# Nanobody design against a Rhodobacterales DUF4242 protein

The target was a DUF4242 domain-containing protein from Rhodobacterales, and the sequence used may represent just one of its domains. The site spanned two helical stretches and neighbouring loops, mixing charged and hydrophobic side chains.

Target sequence: MKYAVYTKWVWPNGVPSAEEMQARHRAVKSKTKAENILWWQIDENTHQSLIVYPSEDAAIEEMAQRDAMRKETIDETGHKMVEETKGPFLSIMADV

Starting nanobody (112 residues): EVQLVESGGGLVQAGGSLRLSCVASGITSIFFRNAWYRQPPGNERDWVATIGRKGTNYADSVKGRFTVSRDNAKNTLYLQMNSLEPEDTATYYCWDDVGMIWGQGTLVTVSS

In silico complex, binder last:
């Protein structure tokens, strides 16, 4: 069962440009266990994320790796996750 | 895949200067936000300096002595270190925030 992870992020200094967000996608594309990662902007300081994992186990493993990495660096941008929800997908239109 | 390679470390007398370089290579080798960290022998990695679109920021212990800069034409990040002190002895690491990767490090030894 594919697994969804939704997050919401606040950037005190403003959401990065689309060019930078695309560079971030290119950087993670070869490393991630996710099948897709979608980022969209809500306002100047807020973006949301949906990640599609092939399984809950893949999501748990990758989220643990990301949390460990964040503890190793000082977040000088000040961006913070303010919401996280997750669960199995009921349906993905591309799969039907 | 982005790779970072630091260079320019070595042995220097207190009061001396060094310039460290960090060269980026790979598919996405444009710097957006980058940092220097250092790891003193037997200690944790400490933040040193950050360079991004809104400018630079420095740890209090290095302000006025260290300068971070970059040359996008060469895909190179620099750390100019002046007035070096024995307490600056550490392995220096380049960090790329976009790629979430570290370089391999370059050792700086400051003798008294």
């Amino acid at each position: 069962m594919k697994y969804a992870v939704y997050t919401k992020w606040v950037w005190p200094n403003g959401v990065p440009s689309a060019e930078e967000m695309q560079a971030r996608h290119r950087a993670v594309k070869s490393k991630t266990k996710a099948e897709n990662i979608l980022w969209w902007q809500i306002d100047e300081n807020t973006h949301q994320s949906l990640i599609v994992y092939p399984s809950e186990d893949a999501a748990i493993e990758e989220m643990a790796q990301r949390d460990a990495m964040r503890k190793e660096t000082i977040d000088e941008t000040g961006h913070k996750m303010v919401e996280e929800t997750k669960g199995p997908f009921l349906s993905i239109m591309a799969d039907v | 895949e982005v790779q970072l390679v630091e260079s320019g470390g070595g042995l220097v007398q207190a009061g001396g200067s060094l310039r460290l370089s960090c060269v980026a290579s790979g598919i996405t080798s444009i710097f957006f936000r980058n940092a220097w960290y250092r790891q003193p022998p037997g200690n944790e990695r400490d933040w040193v300096a950050t360079i991004g679109r809104k400018g630079t920021n420095y740890a209090d212990s290095v302000k006025g002595r260290f300068t971070v800069s970059r040359d996008n034409a060469k895909n190179t990040l620099y750390l100019q270190m002046n007035s070096l002190e024995p307490e600056d002895t550490a392995t220096y690491y380049c960090w790329d925030d976009v790629g979430m990767i570290w370089g391999q490090g370059t050792l700086v030894t400051v003798s008294s």

All structures and outcomes here were computed, and none was checked by experiment. Numbering runs sequentially along each chain, without an antibody scheme. A script chose the binder mutations, and each variant was compared with the template, the best design up to that point. The first template was the starting nanobody, which could not be placed reliably on the target.

## Phe32Gln and Asp97Gln

Glutamine replaced Phe32 in the binder's CDR1 and Asp97 in CDR3, neither of which had known contacts. The predicted effect on binding was unfavorable. The variant had no dependable pose either, leaving the loss unexplained.

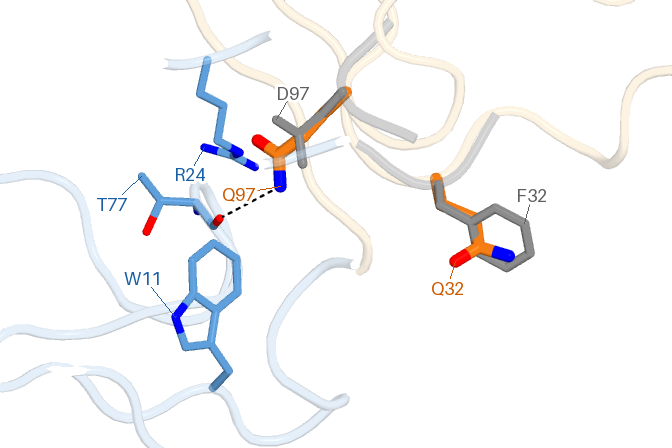
Phe32Gln and Asp97Gln near target Trp11, Arg24 and Thr77, with the old binder overlaid on the new pose (old side chains gray, new ones orange, target residues blue). Only one of the repeated predictions is pictured each time, with dashes for its possible hydrogen bonds; the discussion ignores those that don't recur across predictions.

## Asp97Arg

This mutation reversed the charge at binder position 97. The variant lost predicted affinity, and its placement stayed uncertain.

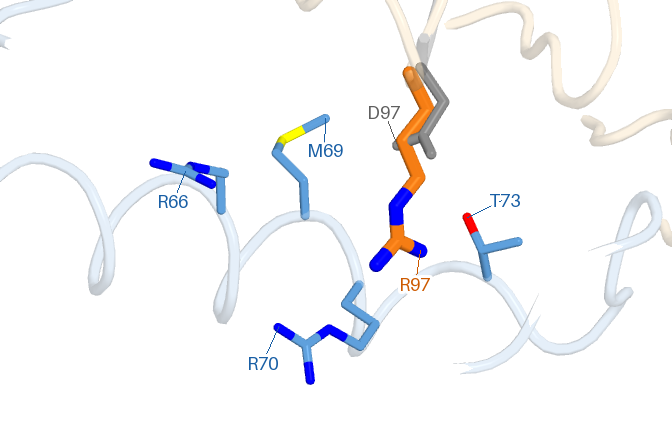
Asp97Arg near target Arg66, Met69, Arg70 and Thr73, with the old binder overlaid.

## Trp95Val

The binder's bulky Trp95, in CDR3, became a small, branched valine. On predicted binding, the advantage went to the template. Lost hydrophobic surface may have mattered, but no trustworthy contacts were available to show it.

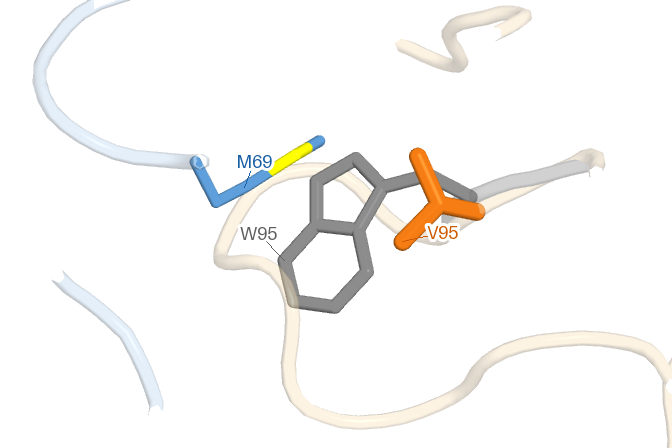
Trp95Val near target Met69, with the old binder overlaid.

## Trp95Leu and Met100Phe

These mutations shrank one CDR3 side chain and made another aromatic. The pair was expected to weaken binding. No clear pose emerged, and neither mutation could be singled out.

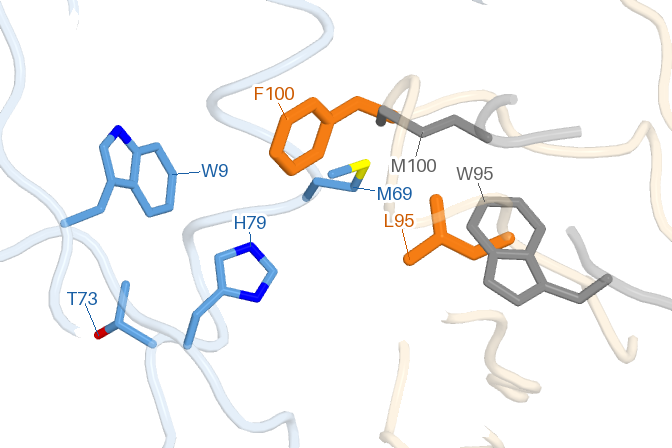
Trp95Leu and Met100Phe near target Trp9, Met69, Thr73 and His79.

## Asp97Glu

Glutamate kept the negative charge of binder Asp97 and extended its reach. The computed effect on binding was unfavorable, and the binder's position remained unresolved.

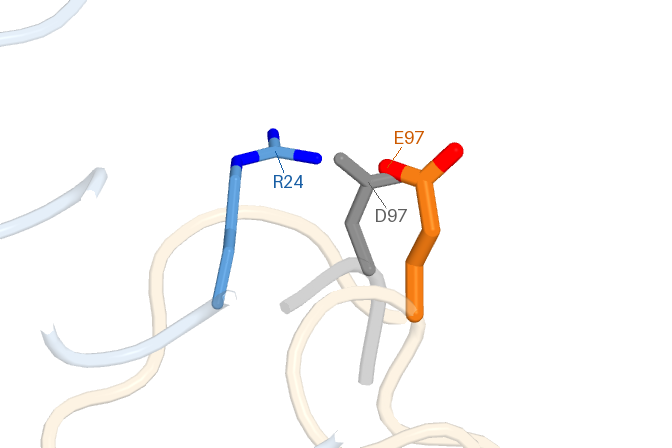
Asp97Glu near target Arg24.

## Lys54Asn and Val98Ile

This variant removed a positive charge from CDR2 and slightly enlarged a CDR3 side chain. It lost modelled affinity, with no credible pose to suggest why.

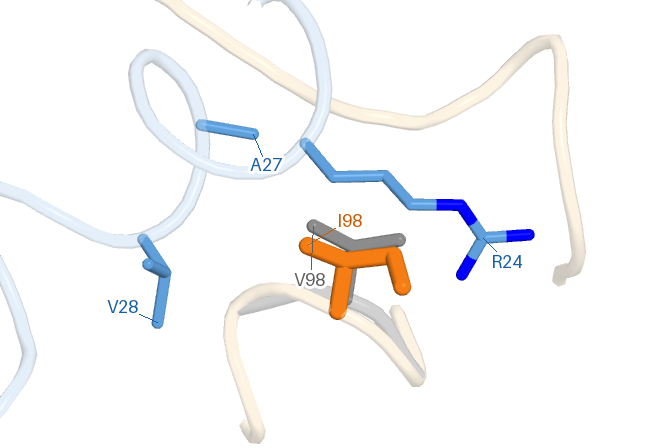
Val98Ile near target Arg24, Ala27 and Val28, with the old binder overlaid.

## Phe32Leu and Ile101Val

Two hydrophobic binder residues, still without established partners, became smaller. Predicted binding favored the template. The variant could not be placed reliably, and the starting sequence was kept.

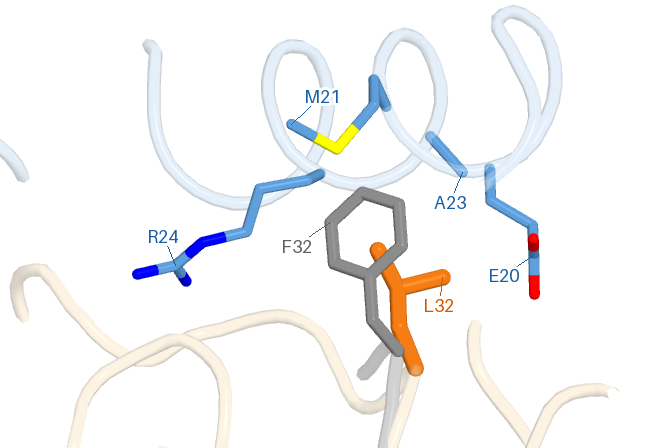
Phe32Leu near target Glu20, Met21, Ala23 and Arg24, with the old binder overlaid.

## Asp97Trp and Met100Gln

In CDR3, an acid became a large aromatic and a methionine became a polar amide. Neither old residue had known contacts. The pair was expected to strengthen binding, and the variant became the template.

A defined pose appeared. Binder Trp97 lay against target Trp11, Pro16, Glu20, Met21 and Arg24, while binder Gln100 met target Arg24 and Met69. The broad indole plausibly covered nonpolar surface that the polar residues tried at 97 could not, although the two mutations were never separated.

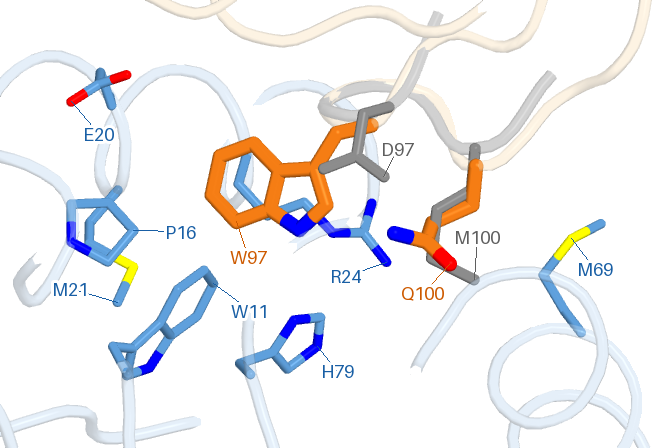
Asp97Trp and Met100Gln with target Trp11, Pro16, Glu20, Met21, Arg24 and Met69.

## Ser29Ile and Arg53Asp

Binder Ser29, in CDR1, had no consistent target contact, while Arg53, in CDR2, formed a salt bridge with target Glu20. The predicted effect of mutating both was about neutral, and the template stayed.

Ile29 found no steady partner either. Asp53 put a negative charge near target Glu20, and binder Trp97 lost target Pro16. These contacts did not explain the tie, which hinted that the salt bridge was dispensable.

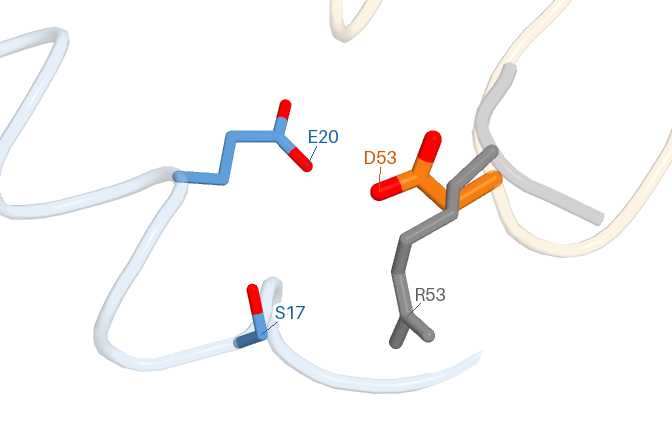
Arg53Asp with target Ser17 and Glu20.

## Arg33Leu

Binder Arg33, in CDR1, rested against target Trp11. The leucine variant gained predicted affinity and became the template.

Leu33 kept target Trp11 and added Thr77, suggesting that a compact nonpolar side chain suited this spot in this pose. Its neighbours also rearranged: binder Ile30 took over target Glu19 and Ala23 from binder Phe32, which gained target Trp11. Binder Trp97 lost target Glu20.

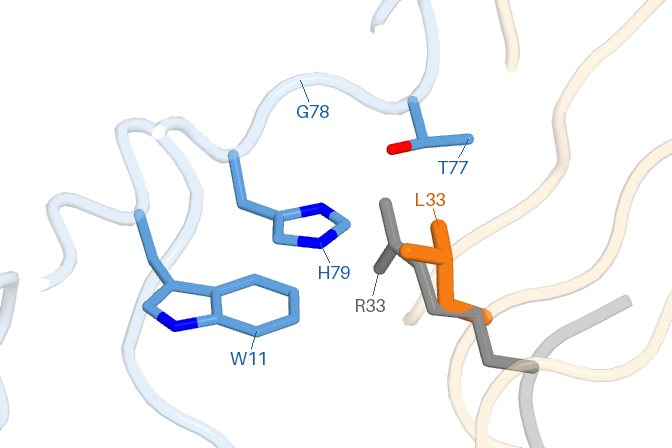
Arg33Leu with target Trp11, Thr77, Gly78 and His79.

## Val98Pro

Binder Val98 sat against target Ala23 and Arg24. With proline there, predicted binding favored the template by a wide margin. The pose became unreliable, perhaps because proline restricted the CDR3 backbone right beside Trp97.

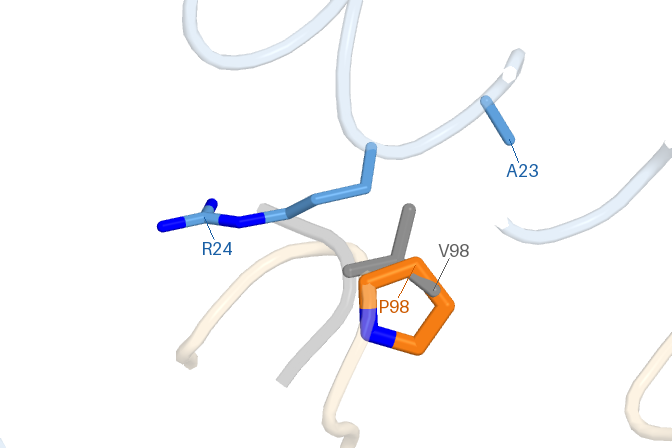
Val98Pro with target Ala23 and Arg24.

## Phe32Ile

Binder Phe32 touched target Trp11, Pro16 and Glu20. Isoleucine was expected to weaken binding.

Ile32 reached only target Glu20, and binder Ile30 lost target Glu19 and Ala23. A backbone hydrogen bond to target Arg24 passed from binder Trp97 to Val98. New contacts, from binder Arg53 to target Glu20 and binder Trp102 to target Glu72, apparently did not offset the lost CDR1 packing in this Leu33 template.

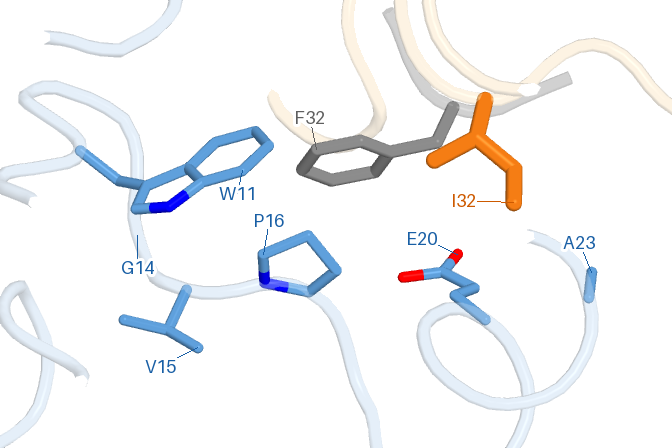
Phe32Ile with target Trp11, Pro16, Glu20 and Ala23.

## Phe32Ile and Arg53Thr

This variant changed binder Phe32, which covered target Trp11, Pro16 and Glu20, along with Arg53, which bonded to the target's Val15 backbone and paired with Glu20. The modelled effect on binding was unfavorable.

Ile32 kept target Pro16 and Glu20, Thr53 only grazed Glu20, and binder Ile30 again lost its contacts. Since Phe32Ile had also lost alone, the threonine's share was unclear.

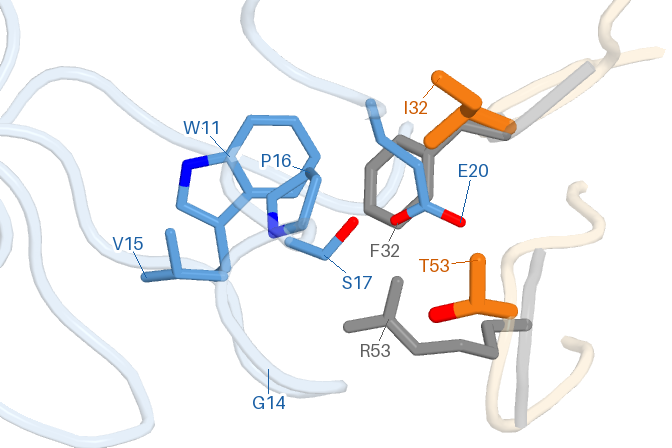
Phe32Ile and Arg53Thr with target Trp11, Val15, Pro16, Ser17 and Glu20.

## Leu33Arg and Val98Pro

Binder Leu33 contacted target Trp11 and Thr77, and Val98 contacted target Ala23 and Arg24. The double variant lost predicted affinity, though less drastically than Val98Pro alone.

The binder shifted but retained a pose. Arg33 touched target Trp11 and formed a salt bridge with Glu20. Pro98 met target Glu20 and made a backbone hydrogen bond with Arg24, but left Ala23. The salt bridge may have helped the binder accommodate proline.

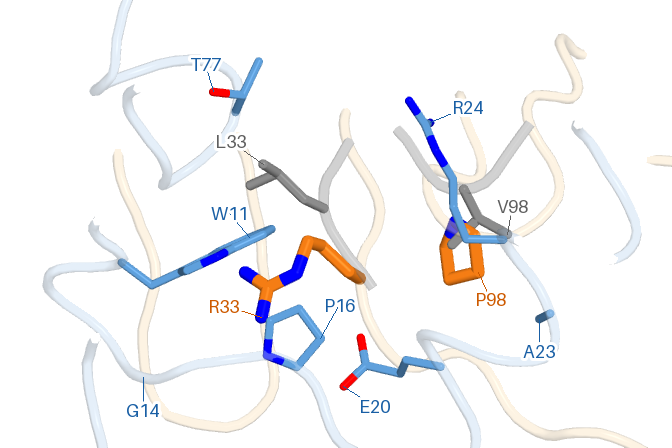
Leu33Arg and Val98Pro with target Trp11, Glu20, Ala23, Arg24 and Thr77.

## Val98Gln

A longer, polar side chain replaced binder Val98 beside target Ala23 and Arg24. The template had the advantage in computed binding.

Gln98 kept target Arg24 and hydrogen-bonded to the Glu20 backbone, but lost Ala23. Target Met69 changed partners from binder Gln100 to Trp102. The new bond probably did not repay the loss of valine's close nonpolar fit.

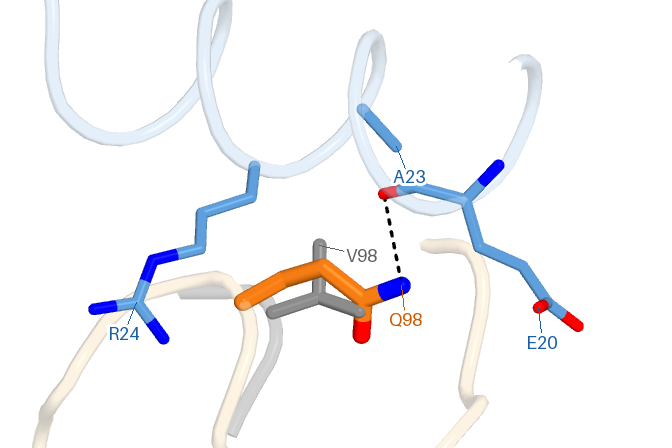
Val98Gln with target Glu20, Ala23 and Arg24.

## Phe32Ile and Leu33Arg

Both CDR1 residues touched target Trp11, with Phe32 also reaching Pro16 and Glu20, and Leu33 reaching Thr77. Mutating them together was expected to strengthen binding, and this variant became the template.

The pose shifted. Ile32 touched target Glu20, while Arg33 lay along Pro16 and formed a salt bridge with Glu20. Binder Arg53 paired with target Glu19, and framework Trp47 gained target Thr77, although binder Ile30 and Tyr37 lost contacts.

Ile32 had been unfavorable beside Leu33, and Arg33 had been inferior to leucine beside Phe32. The two positions therefore appeared coupled, perhaps because the smaller isoleucine let arginine settle against the target's Pro16 and Glu20.

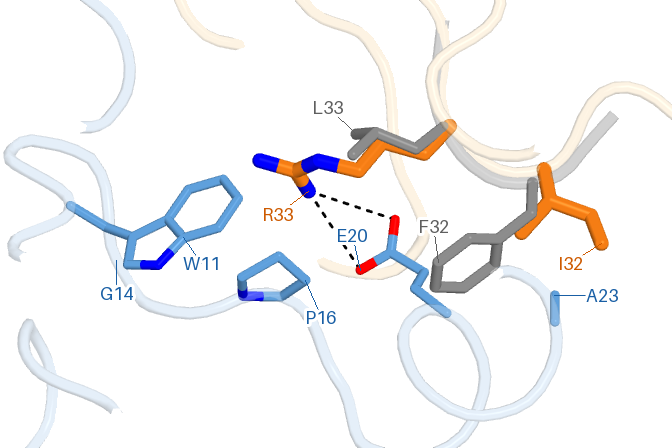
Phe32Ile and Leu33Arg with target Trp11, Pro16 and Glu20, with the old binder overlaid.

## Gly52Asn and Gln100Ser

Binder Gly52, in CDR2, only brushed target Glu20, while Gln100 rested on target Arg24. The predicted effect of the pair was strongly unfavorable.

No reliable pose remained. Asparagine may have crowded a position suited to glycine, or serine may have been too short to cover target Arg24.

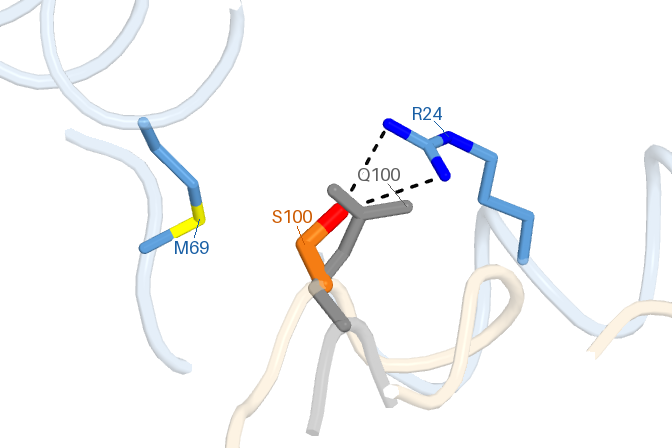
Gln100Ser with target Arg24 and Met69.

## Arg53Thr

Binder Arg53 lay against target Glu19 and Glu20, with a salt bridge to the former and a hydrogen bond from its own backbone to the latter. The threonine variant gained predicted affinity and became the template.

Thr53 gave up the salt bridge, kept both interactions with target Glu20 and added a hydrogen bond to target Ser17. A short hydroxyl side chain may have fitted this pose better than a flexible arginine. In the earlier Leu33 background, threonine had made no such bond.

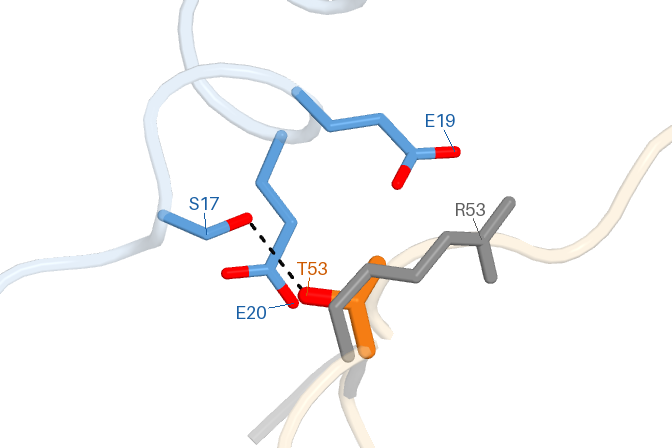
Arg53Thr with target Ser17, Glu19 and Glu20.

## Thr53Pro and Gln100Arg

Binder Thr53 hydrogen-bonded to target Ser17 and Glu20, and Gln100 touched target Arg24. Against this double variant, the template had a large advantage in predicted binding.

The pose moved, and Pro53, lacking both a hydroxyl and a backbone NH, lost both bonds. Arg100 touched target Arg24, Val28 and Met69 but brought positive charge close to Arg24 and Arg66. Binder Trp47 and Lys54 also lost contacts. Missing bonds and charge repulsion could each have contributed.

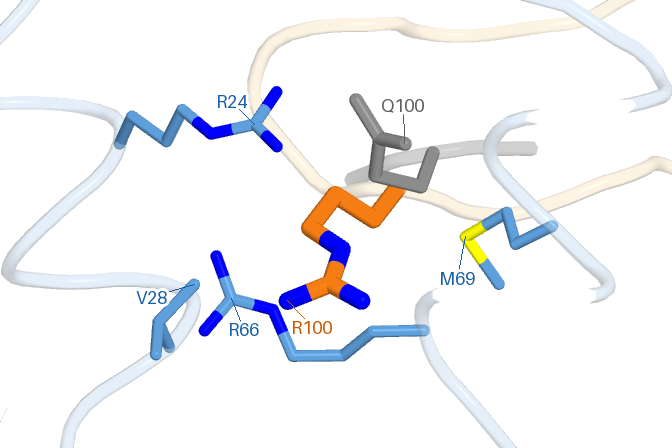
Gln100Arg with target Arg24, Val28, Arg66 and Met69.

## The final design

The best design was the Arg53Thr variant, carrying Phe32Ile, Arg53Thr, Asp97Trp and Met100Gln, with position 33 back at its original arginine. Its predicted binding was far better than the start's, and its interface was modelled with moderate confidence.

Final sequence: EVQLVESGGGLVQAGGSLRLSCVASGITSIFIRNAWYRQPPGNERDWVATIGTKGTNYADSVKGRFTVSRDNAKNTLYLQMNSLEPEDTATYYCWDWVGQIWGQGTLVTVSS

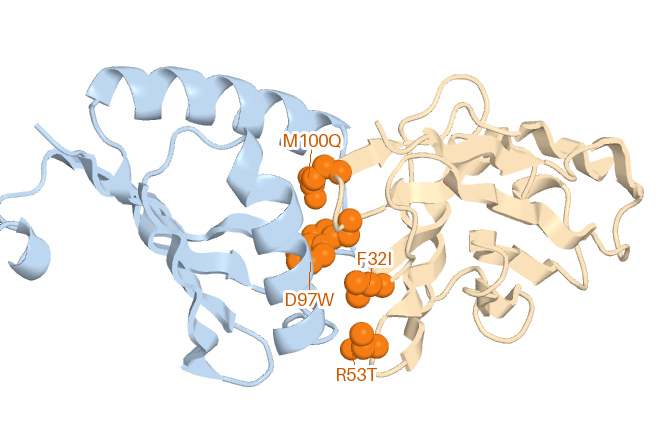
The final complex, with the target pale blue, the binder pale orange and side chains that differ from the start as orange spheres.

## What the target wants from a binder

The predictions favored a large aromatic at binder position 97, where tryptophan spanned target Trp11, Pro16, Glu20, Met21 and Arg24. Beside it, compact Val98 fitted target Ala23 and bonded through its backbone to Arg24, which neutral Gln100 also covered.

Target Glu20 was the other focus. The preferred arrangement combined binder Ile32 with Arg33, which supplied a salt bridge, and Thr53, which bonded to target Ser17 and Glu20. Around the edges, binder Trp95 and Trp102 met target Thr73, binder Trp47 met target Glu76 and Thr77, and binder Lys54 and Asn57 met target Ser17 and Asn13, respectively.

The predictions argued against proline or glutamine at 98 and, with less structural support, against shrinking Trp95 or putting arginine or glutamate at 97. Asn52 with Ser100, and Pro53 with Arg100, were strongly disfavored as pairs. Positions 32 and 33 were best chosen together, and an added salt bridge or hydrogen bond did not by itself ensure better predicted binding.